# Minibinder design against a Sel1 repeat family protein

A phenylalanine on a helix near the end of the target chain offers a broad aromatic face, with tyrosines and charged side chains around it. The target is a Sel1 repeat family protein from unclassified Candidatus Epulonipiscium. All structures and binding outcomes here are computed predictions, not experimental measurements.

Target sequence: MSLKNLIEHYVKIAEAGDIEAQVNLGVCYSKGDGIEQNFVEAIKWYQKAAEQENAIAQHKVGYHYASGSGVEQNYLTAIKWYKKSAEQGYAAAQNSLGNCYEIGIGVEKNYEKAFTLYKQAAEQGDVNAQYNVGIHYYKGQVVEKNLEEATRWFKISESNPAKAI

Starting binder sequence: QREAERELEEAEREFREYFRDFIEAIDAIENDDGEDEEEKEEEIEELIEELVERFAEFRERKARIAAQQAREQ

Predicted starting complex, target first:
């Protein structure tokens, strides 16, 4: 079966409302896998799945608005979608929302909220969040400075680098 | 697009190799019976300071690659 025929099949299924097909099609357009890369199409399909409460798609939509990929950059919209995804417990979204609070992008800077979100994601194995927790212990932000705890989190993060893909 | 993908893979590989070396250095310091705790802490802080710089450089490189991909759309 040609890749073109396979994509056409996915489009029909996704148009019928199948969440997995919508997410998969978003990935195909985002990577240019079997079809020309197109961020506008990618976010279109992710948006449909996100509106059906798919946490992965909600995070992807947030990422597109934060980066301006396929849509005009809008940090407030990105935060809205990150919050929806994070509230469902999606670790990558918890980490992304934590970064927003850490830096003060789209929200008022808040190290305590950032650390809480990073810890939630880190306990689920999110490698970036594990690194970020370690940094908080290194700097003594929100928590008392503790080099032993910082290096412990860095070791945990290093042991799972493949899962950060 | 394909050049961007290769550059991203290279950046990720380089950082992962560095991060592994960082952990090995930490382990070596922690297991050094010949140094007191204050000396170990100073060495560990220096390594973490380097990690912070290398991670920031890694993130900036990834952001530059992503921005280039967006402009090609």
């Amino acid at each position: 079966m040609s890749l073109k025929n396979l994509i056409e099949h996915y489009v029909k299924i996704a148009e019928a409302g199948d969440i997995e097909a919508q997410v998969n099609l978003g990935v195909c357009y985002s990577k240019g896998d079997g079809i020309e890369q197109n961020f506008v199409e990618a976010i279109k399909w992710y948006q449909k799945a996100a509106e059906q409460e798919n946490a992965i798609a909600q995070h992807k939509v947030g990422y597109h608005y934060a980066s301006g990929s396929g849509v005009e950059q809008n940090y407030l919209t990105a935060i809205k979608w990150y919050k929806k995804s994070a509230e469902q417990g999606y670790a990558a979204a918890q980490n992304s929302l934590g970064n927003c609070y850490e830096i003060g992008i789209g929200v008022e800077k808040n190290y305590e909220k950032a650390f809480t979100l990073y810890k939630q994601a880190a306990e689920q194995g999110d490698v970036n969040a594990q690194y970020n927790v370690g940094i908080h212990y290194y700097k003594g932000q929100v928590v008392e400075k503790n080099l032993e705890e910082a290096t412990r989190w860095f070791k945990i993060s290093e042991s799972n680098p493949a899962k950060a893909i | 697009q394909r050049e961007a993908e290769r550059e991203l893979e290279e950046a990720e590989r380089e950082f992962r190799e560095y991060f592994r070396d960082f952990i090995e250095a930490i382990d070596a310091i922690e297991n050094d019976d010949g140094e007191d705790e204050e000396e170990k802490e100073e060495e560990i802080e220096e390594l973490i300071e380097e990690l912070v710089e290398r991670f920031a450089e890694f993130r900036e490189r990834k952001a530059r690659i992503a921005a280039q991909q967006a402009r090609e759309q």

The binder has 73 residues and two helices. Its F19, F22 and I23 (helix 1) and I48 and L51 (helix 2) gather around that phenylalanine, target F154. Each mutant is compared with the parent sequence, the best design up to that point, and all mutations are in the binder.

1. Q to R at position 1 is predicted to be tolerated, with no change in rank. At the binder's N-terminus, Q1 hydrogen-bonds to the backbone of target K31 and rests against target Q37, whereas arginine only grazes target K31 and G32. The lost contacts seem to matter little. The parent sequence stays.

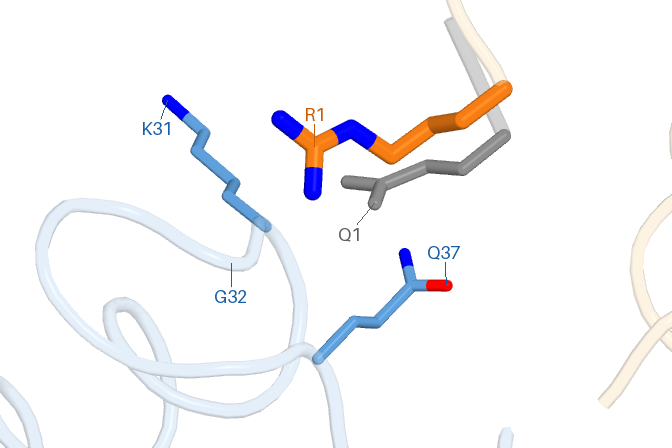
Q to R at position 1 near target K31, G32 and Q37, with the old side chain gray, the new one orange and target residues blue. Here and below, any dashes link polar atoms that lie close in one sampled model; the text follows the consensus of the predictions, so the two can differ.

2. F to V at position 19, I to V at position 26 and I to A at position 48 give far lower predicted affinity. In the parent sequence, F19 lies against target F154, S157 and E158, I26 against target T151, and I48 against target Y138 and F154. The mutant cannot be placed reliably and is dropped. Shrinking all three side chains probably removes too much hydrophobic surface.

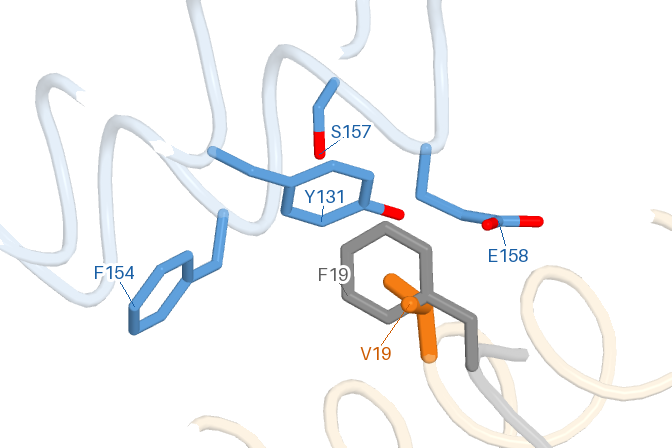
F to V at position 19, with target Y131, F154, S157 and E158.

3. With R to I at position 16, L to A at position 51 and Q to T at position 73, the mutant ranks far lower. Binder R16 has no stable partner on the target, but L51 contacts target Y131 and F154, and terminal Q73 hydrogen-bonds to target Q37 and the F39 backbone. Either shortened contact residue could be responsible, though the mutant's placement is too uncertain to tell.

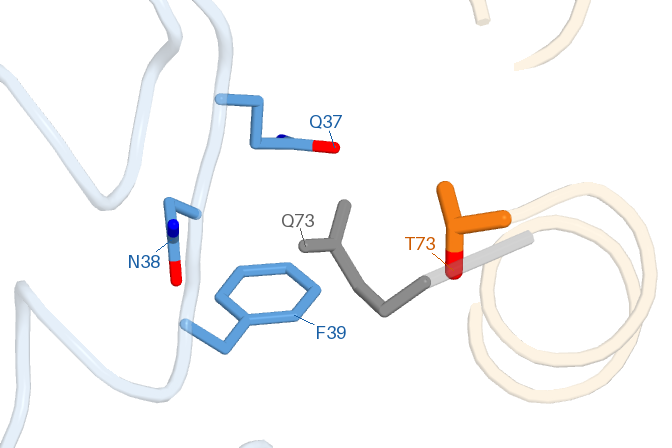
Q to T at position 73, overlaid on the parent pose beside target Q37, N38 and F39.

4. F to L at position 19, D to H at position 27 and E to D at position 45 are expected to reduce affinity sharply. The mutations remove an aromatic ring beside target F154, replace the acid paired with target K155 and shorten the acid paired with target K145. No dependable binding mode emerges, so their effects cannot be separated.

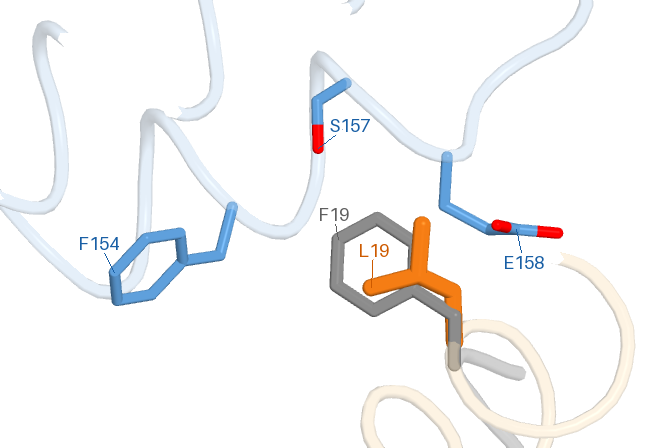
F to L at position 19, with target F154, S157 and E158.

5. The mutant with F to W at position 19, I to S at position 26 and V to W at position 52 is expected to be a much weaker binder. Binder V52 only skims target Y131, I135 and Y138. Two tryptophans may crowd the interface, while serine gives up the nonpolar bulk that meets target T151, but there is no trustworthy pose to confirm either idea.

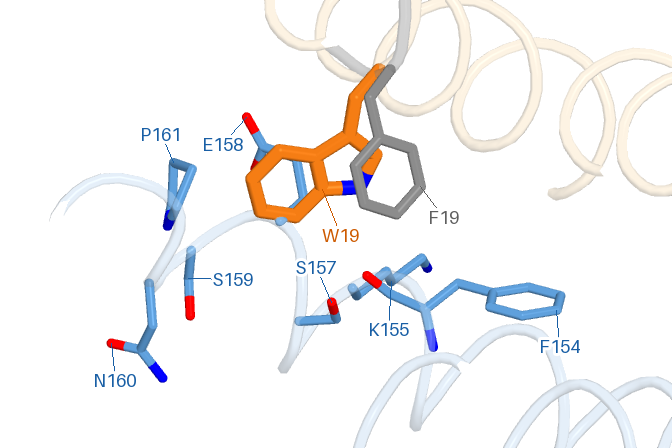
F to W at position 19, overlaid on the parent pose near target F154, S157 and E158.

6. E to R at position 5, I to F at position 23 and E to D at position 30 are predicted to be very damaging. Binder E5 hardly reaches target K31, whereas I23 nestles among target F154, K155 and E158, and E30 bonds with target T151 and K155. A rigid ring may fit poorly at position 23, although the modelled complex is too uncertain to show it.

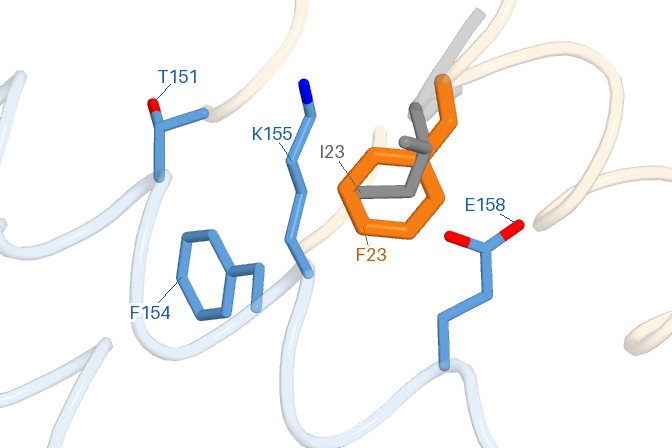
I to F at position 23, with target T151, F154, K155 and E158.

7. D to N at position 27 is predicted to be advantageous and enters the parent sequence. This helix 1 residue trades its salt bridge with target K155 for a hydrogen bond. Binder E30 loses its hydrogen bond to target T151 but still pairs with the lysine, so a neutral amide may suit this spot better than a second acid. The contacts alone do not explain the gain.

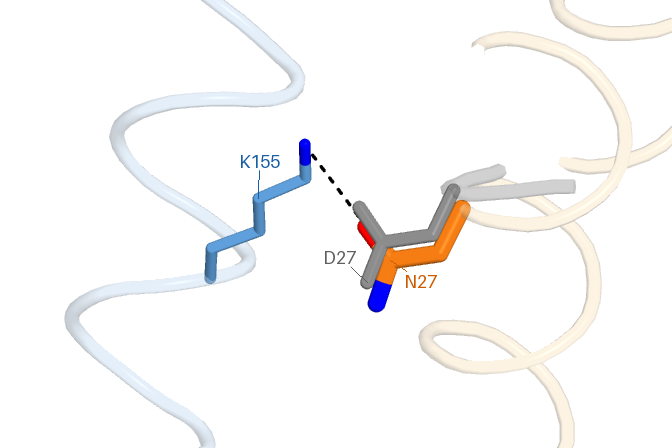
D to N at position 27, with target K155.

8. E to S at position 72 leaves predicted affinity about the same. Neither side chain, at the end of helix 2, holds a lasting contact with the target, which probably explains the indifference. The mutation is not kept.

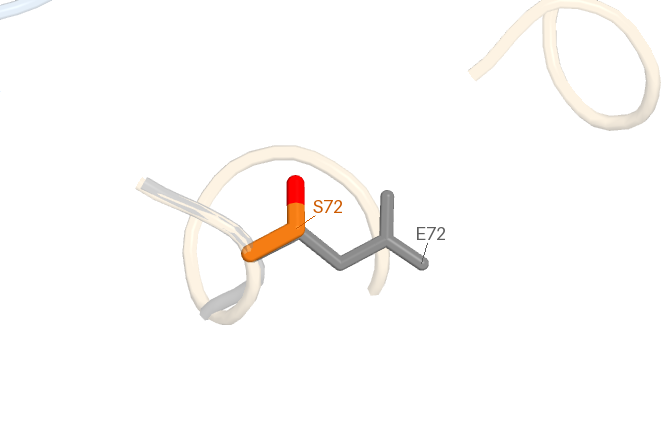
E to S at position 72, with no target residue close enough to draw.

9. Combining I to L at position 48, E to M at position 49 and F to V at position 58 gives a mutant that ranks far lower. Leucine adds a contact with target L147, and methionine, like glutamate, only brushes target Y138. Valine loses the contact that F58 makes with target I165. Binder F22 and I23 also come away from target F154, suggesting that these helix 2 changes disturb how helix 1 sits.

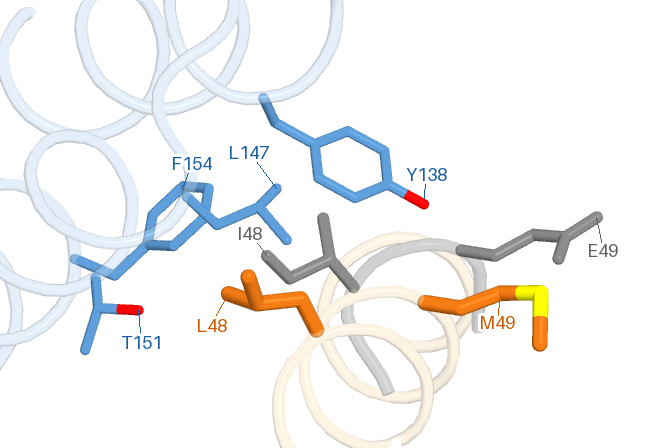
I to L at position 48 and E to M at position 49, with target Y138, L147, T151 and F154.

10. Predicted affinity is far lower after I to M at position 23, E to D at position 30 and L to M at position 51. Binder I23 and L51 both touch target F154, and E30 pairs with target K155. Replacing two branched side chains with flexible ones at once may loosen the cluster around the ring, but the mutant has no reliable pose to inspect.

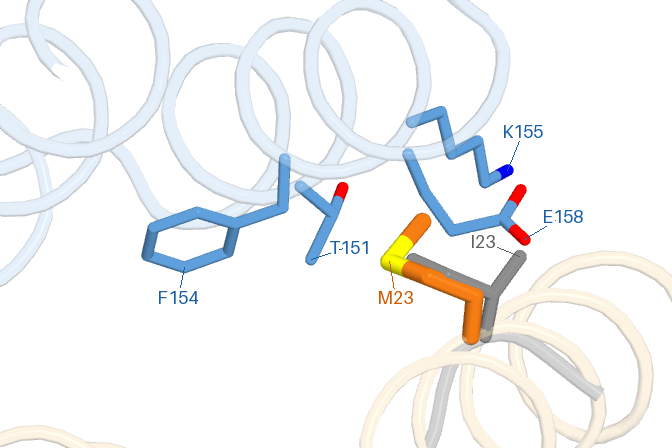
I to M at position 23, overlaid on the parent pose with target T151, F154, K155 and E158.

11. E to R at position 41 ranks level with the parent sequence and is not adopted. Both side chains lean on target L147 from helix 2. The contact probably relies on their aliphatic stems, which would explain why the charge can be reversed.

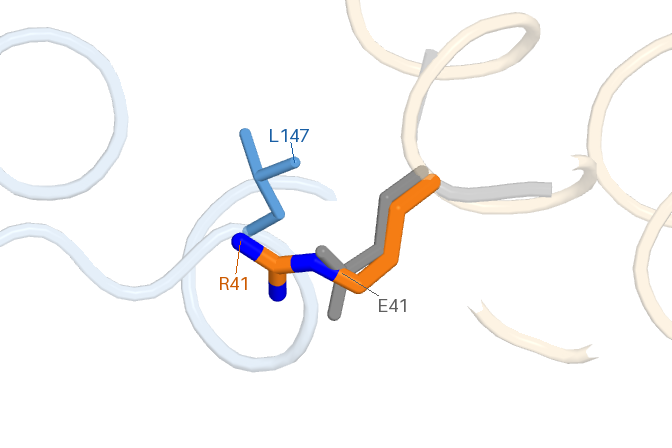
E to R at position 41, with target L147.

12. I to L at position 48, F to H at position 55 and F to I at position 58 are expected to reduce affinity. Leucine additionally reaches target L147 and T151, histidine still meets target Y131 and I165, and isoleucine still meets target I165. The smaller replacements for the phenylalanines may cover that surface less well. Binder R16 also comes close to target K163, a possible repulsion.

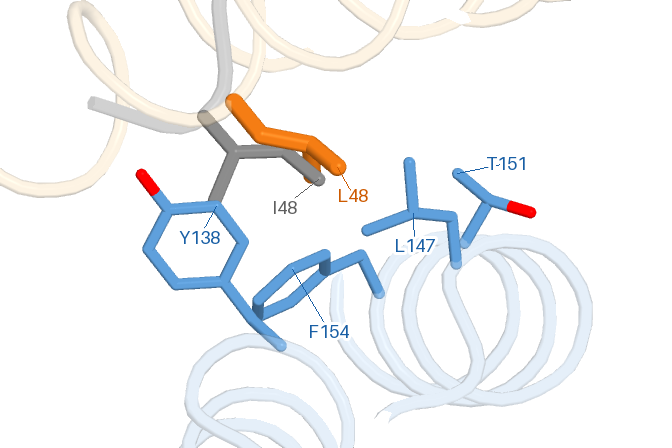
I to L at position 48, with target Y138, L147, T151 and F154.

13. Q to H at position 73 is predicted to be highly damaging. The terminal glutamine hydrogen-bonds to target Q37 and lies against target F39. Histidine bonds to the backbone of target Q37 and loses the F39 contact, and the binder shifts. As the only mutation, it accounts for the drop, perhaps because its ring cannot reproduce the reach of a flexible amide.

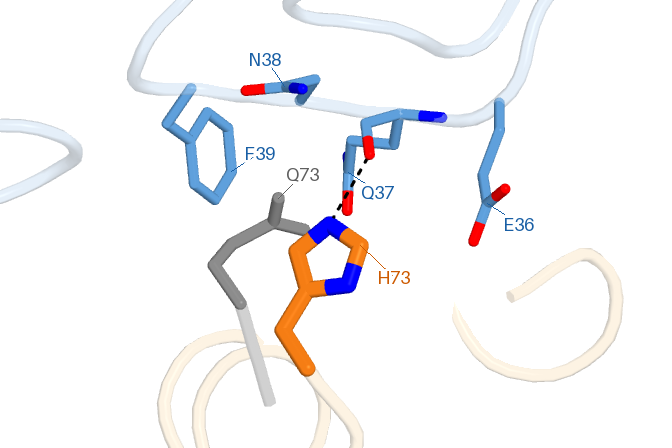
Q to H at position 73, with target E36, Q37, N38 and F39.

14. With E to Q at position 7, E to R at position 9 and A to R at position 66, predicted affinity is higher, and all three join the parent sequence. Positions 7 and 9 in helix 1 have no persistent target contact before or after, and R66 in helix 2 just grazes target Y63. Contacts do not explain the gain, though reducing the binder's considerable negative charge may contribute.

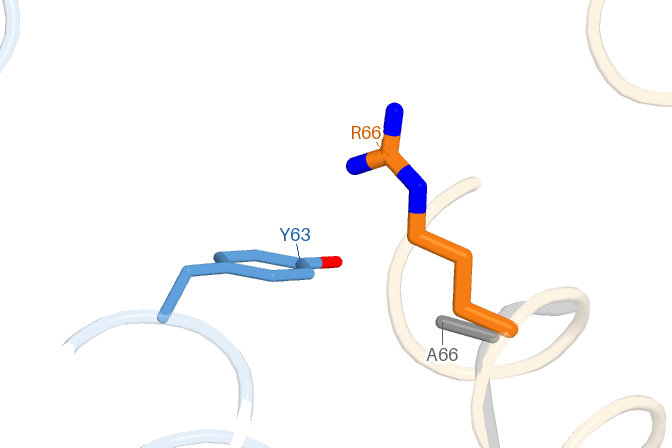
A to R at position 66, with target Y63.

15. I to V at position 23, E to D at position 30 and R to Q at position 66 are predicted to be tolerated, leaving the parent sequence in place. Valine loses target F154 but retains target K155 and E158, aspartate preserves the salt bridge to target K155, and glutamine stays at the fringe of target Y63. This hints that D30 is not the main problem in mutants 6 and 10.

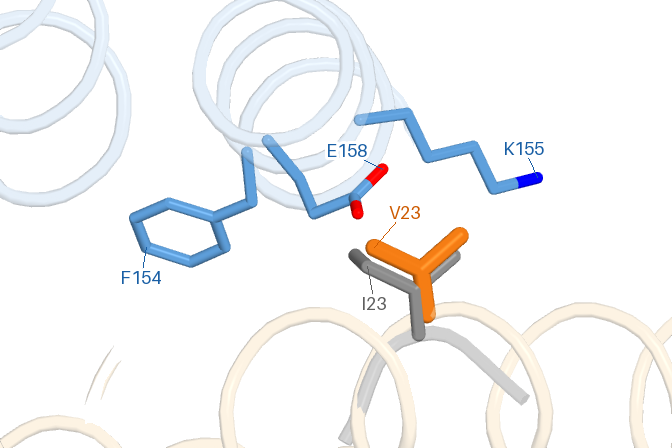
I to V at position 23, with target F154, K155 and E158.

16. The mutant carrying I to Q at position 23, E to Q at position 41 and I to A at position 48 is expected to be a far weaker binder. It finds no convincing position on the target. Since position 41 accepts arginine, the likelier cause is the loss of two isoleucines around target F154, one to a polar side chain and one to a methyl group.

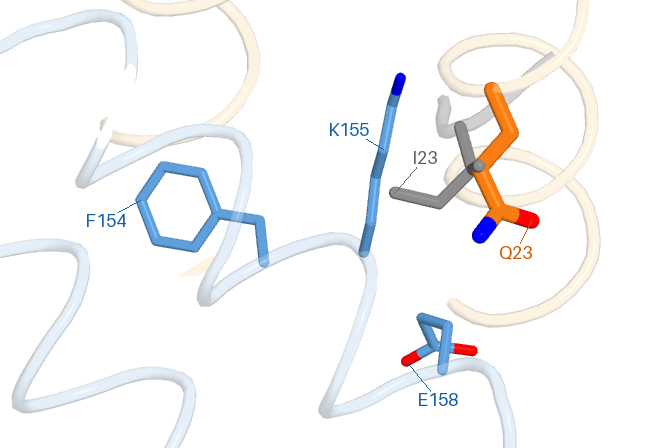
I to Q at position 23, with target F154, K155 and E158.

17. I to V at position 48, F to L at position 55 and R to F at position 59 lower predicted affinity greatly. Binder I48 covers target Y138 and F154, F55 covers target Y131 and I165, and R59 scarcely meets target N99. Trimming the hydrophobic face of helix 2 is a plausible cause, but the mutant's binding mode is unresolved.

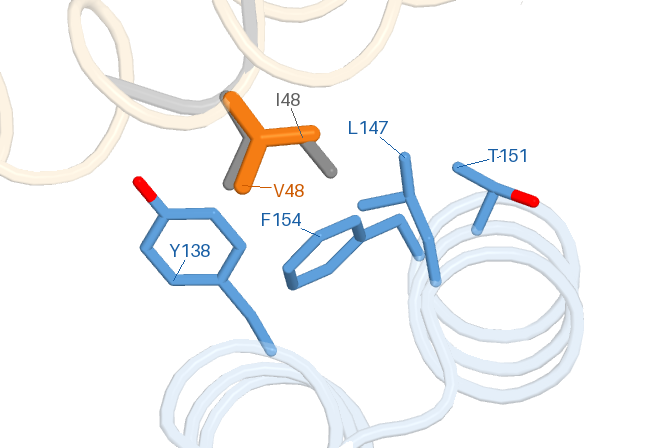
I to V at position 48, with target Y138, L147, T151 and F154.

18. E to R at position 41, L to M at position 51 and V to I at position 52 are expected to enhance affinity, and all are kept. Arginine stays on target L147 despite the like charge of nearby target K145, and methionine retains target Y131 and F154. Isoleucine extends valine's contact with target Y138 to include I135, while binder F19 gains target Y131. Fuller packing may explain the improvement. R41 alone is neutral in mutant 11, but neither M51 nor I52 is tested in isolation.

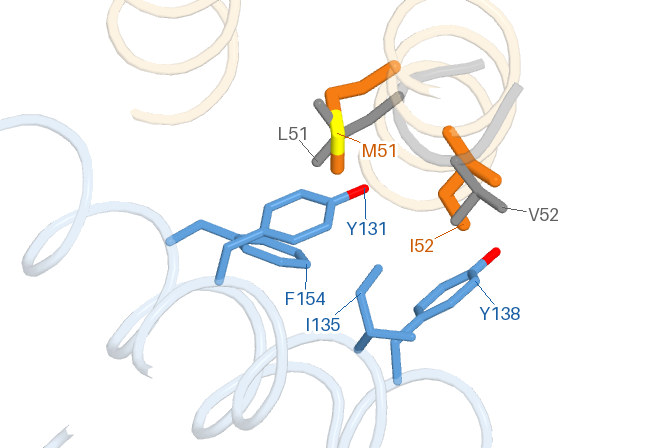
V to I at position 52 and L to M at position 51, with target Y131, I135, Y138 and F154.

Mutant 18 is the best design overall, with a confidently modelled interface and far higher predicted affinity than the start. Its new residues are Q7, R9, N27, R41, M51, I52 and R66.

Final binder sequence: QREAERQLREAEREFREYFRDFIEAINAIENDDGEDEEEKREEIEELIEEMIERFAEFRERKARIRAQQAREQ

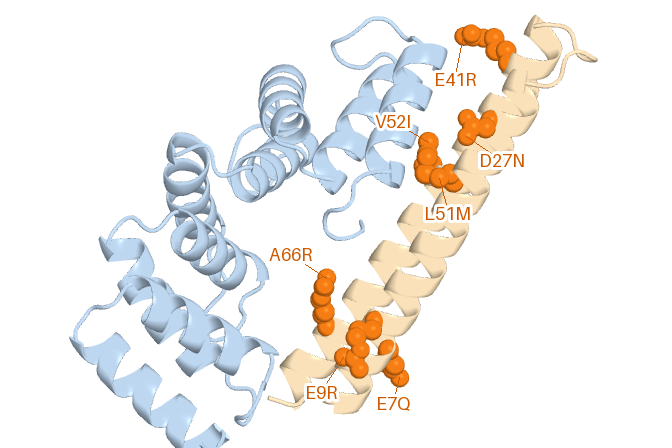
The final complex, with the target pale blue, the binder pale orange and side chains that differ from the start as orange spheres.

The predictions favor a binder that surrounds target F154 and the neighboring Y131, I135 and Y138 with hydrophobic side chains. On the binder, this means phenylalanine at 19 and 22, a beta-branched residue at 23, isoleucine at 48, and methionine at 51 paired with isoleucine at 52. Binder I26 covers target T151, and F55 and F58 extend the patch to target I165. At the rim, the favored arrangement has a neutral amide at 27 and an acid at 30 for target K155, glutamate at 45 for target K145, and glutamine at 73 for target Q37 and F39. Binder positions 1, 41 and 72 appear permissive.

The predictions argue against histidine at 73, and against shrinking several core side chains, making them polar or introducing larger rings. The warnings about the core come from combined mutations, so they apply more firmly to the patch as a whole than to any single position.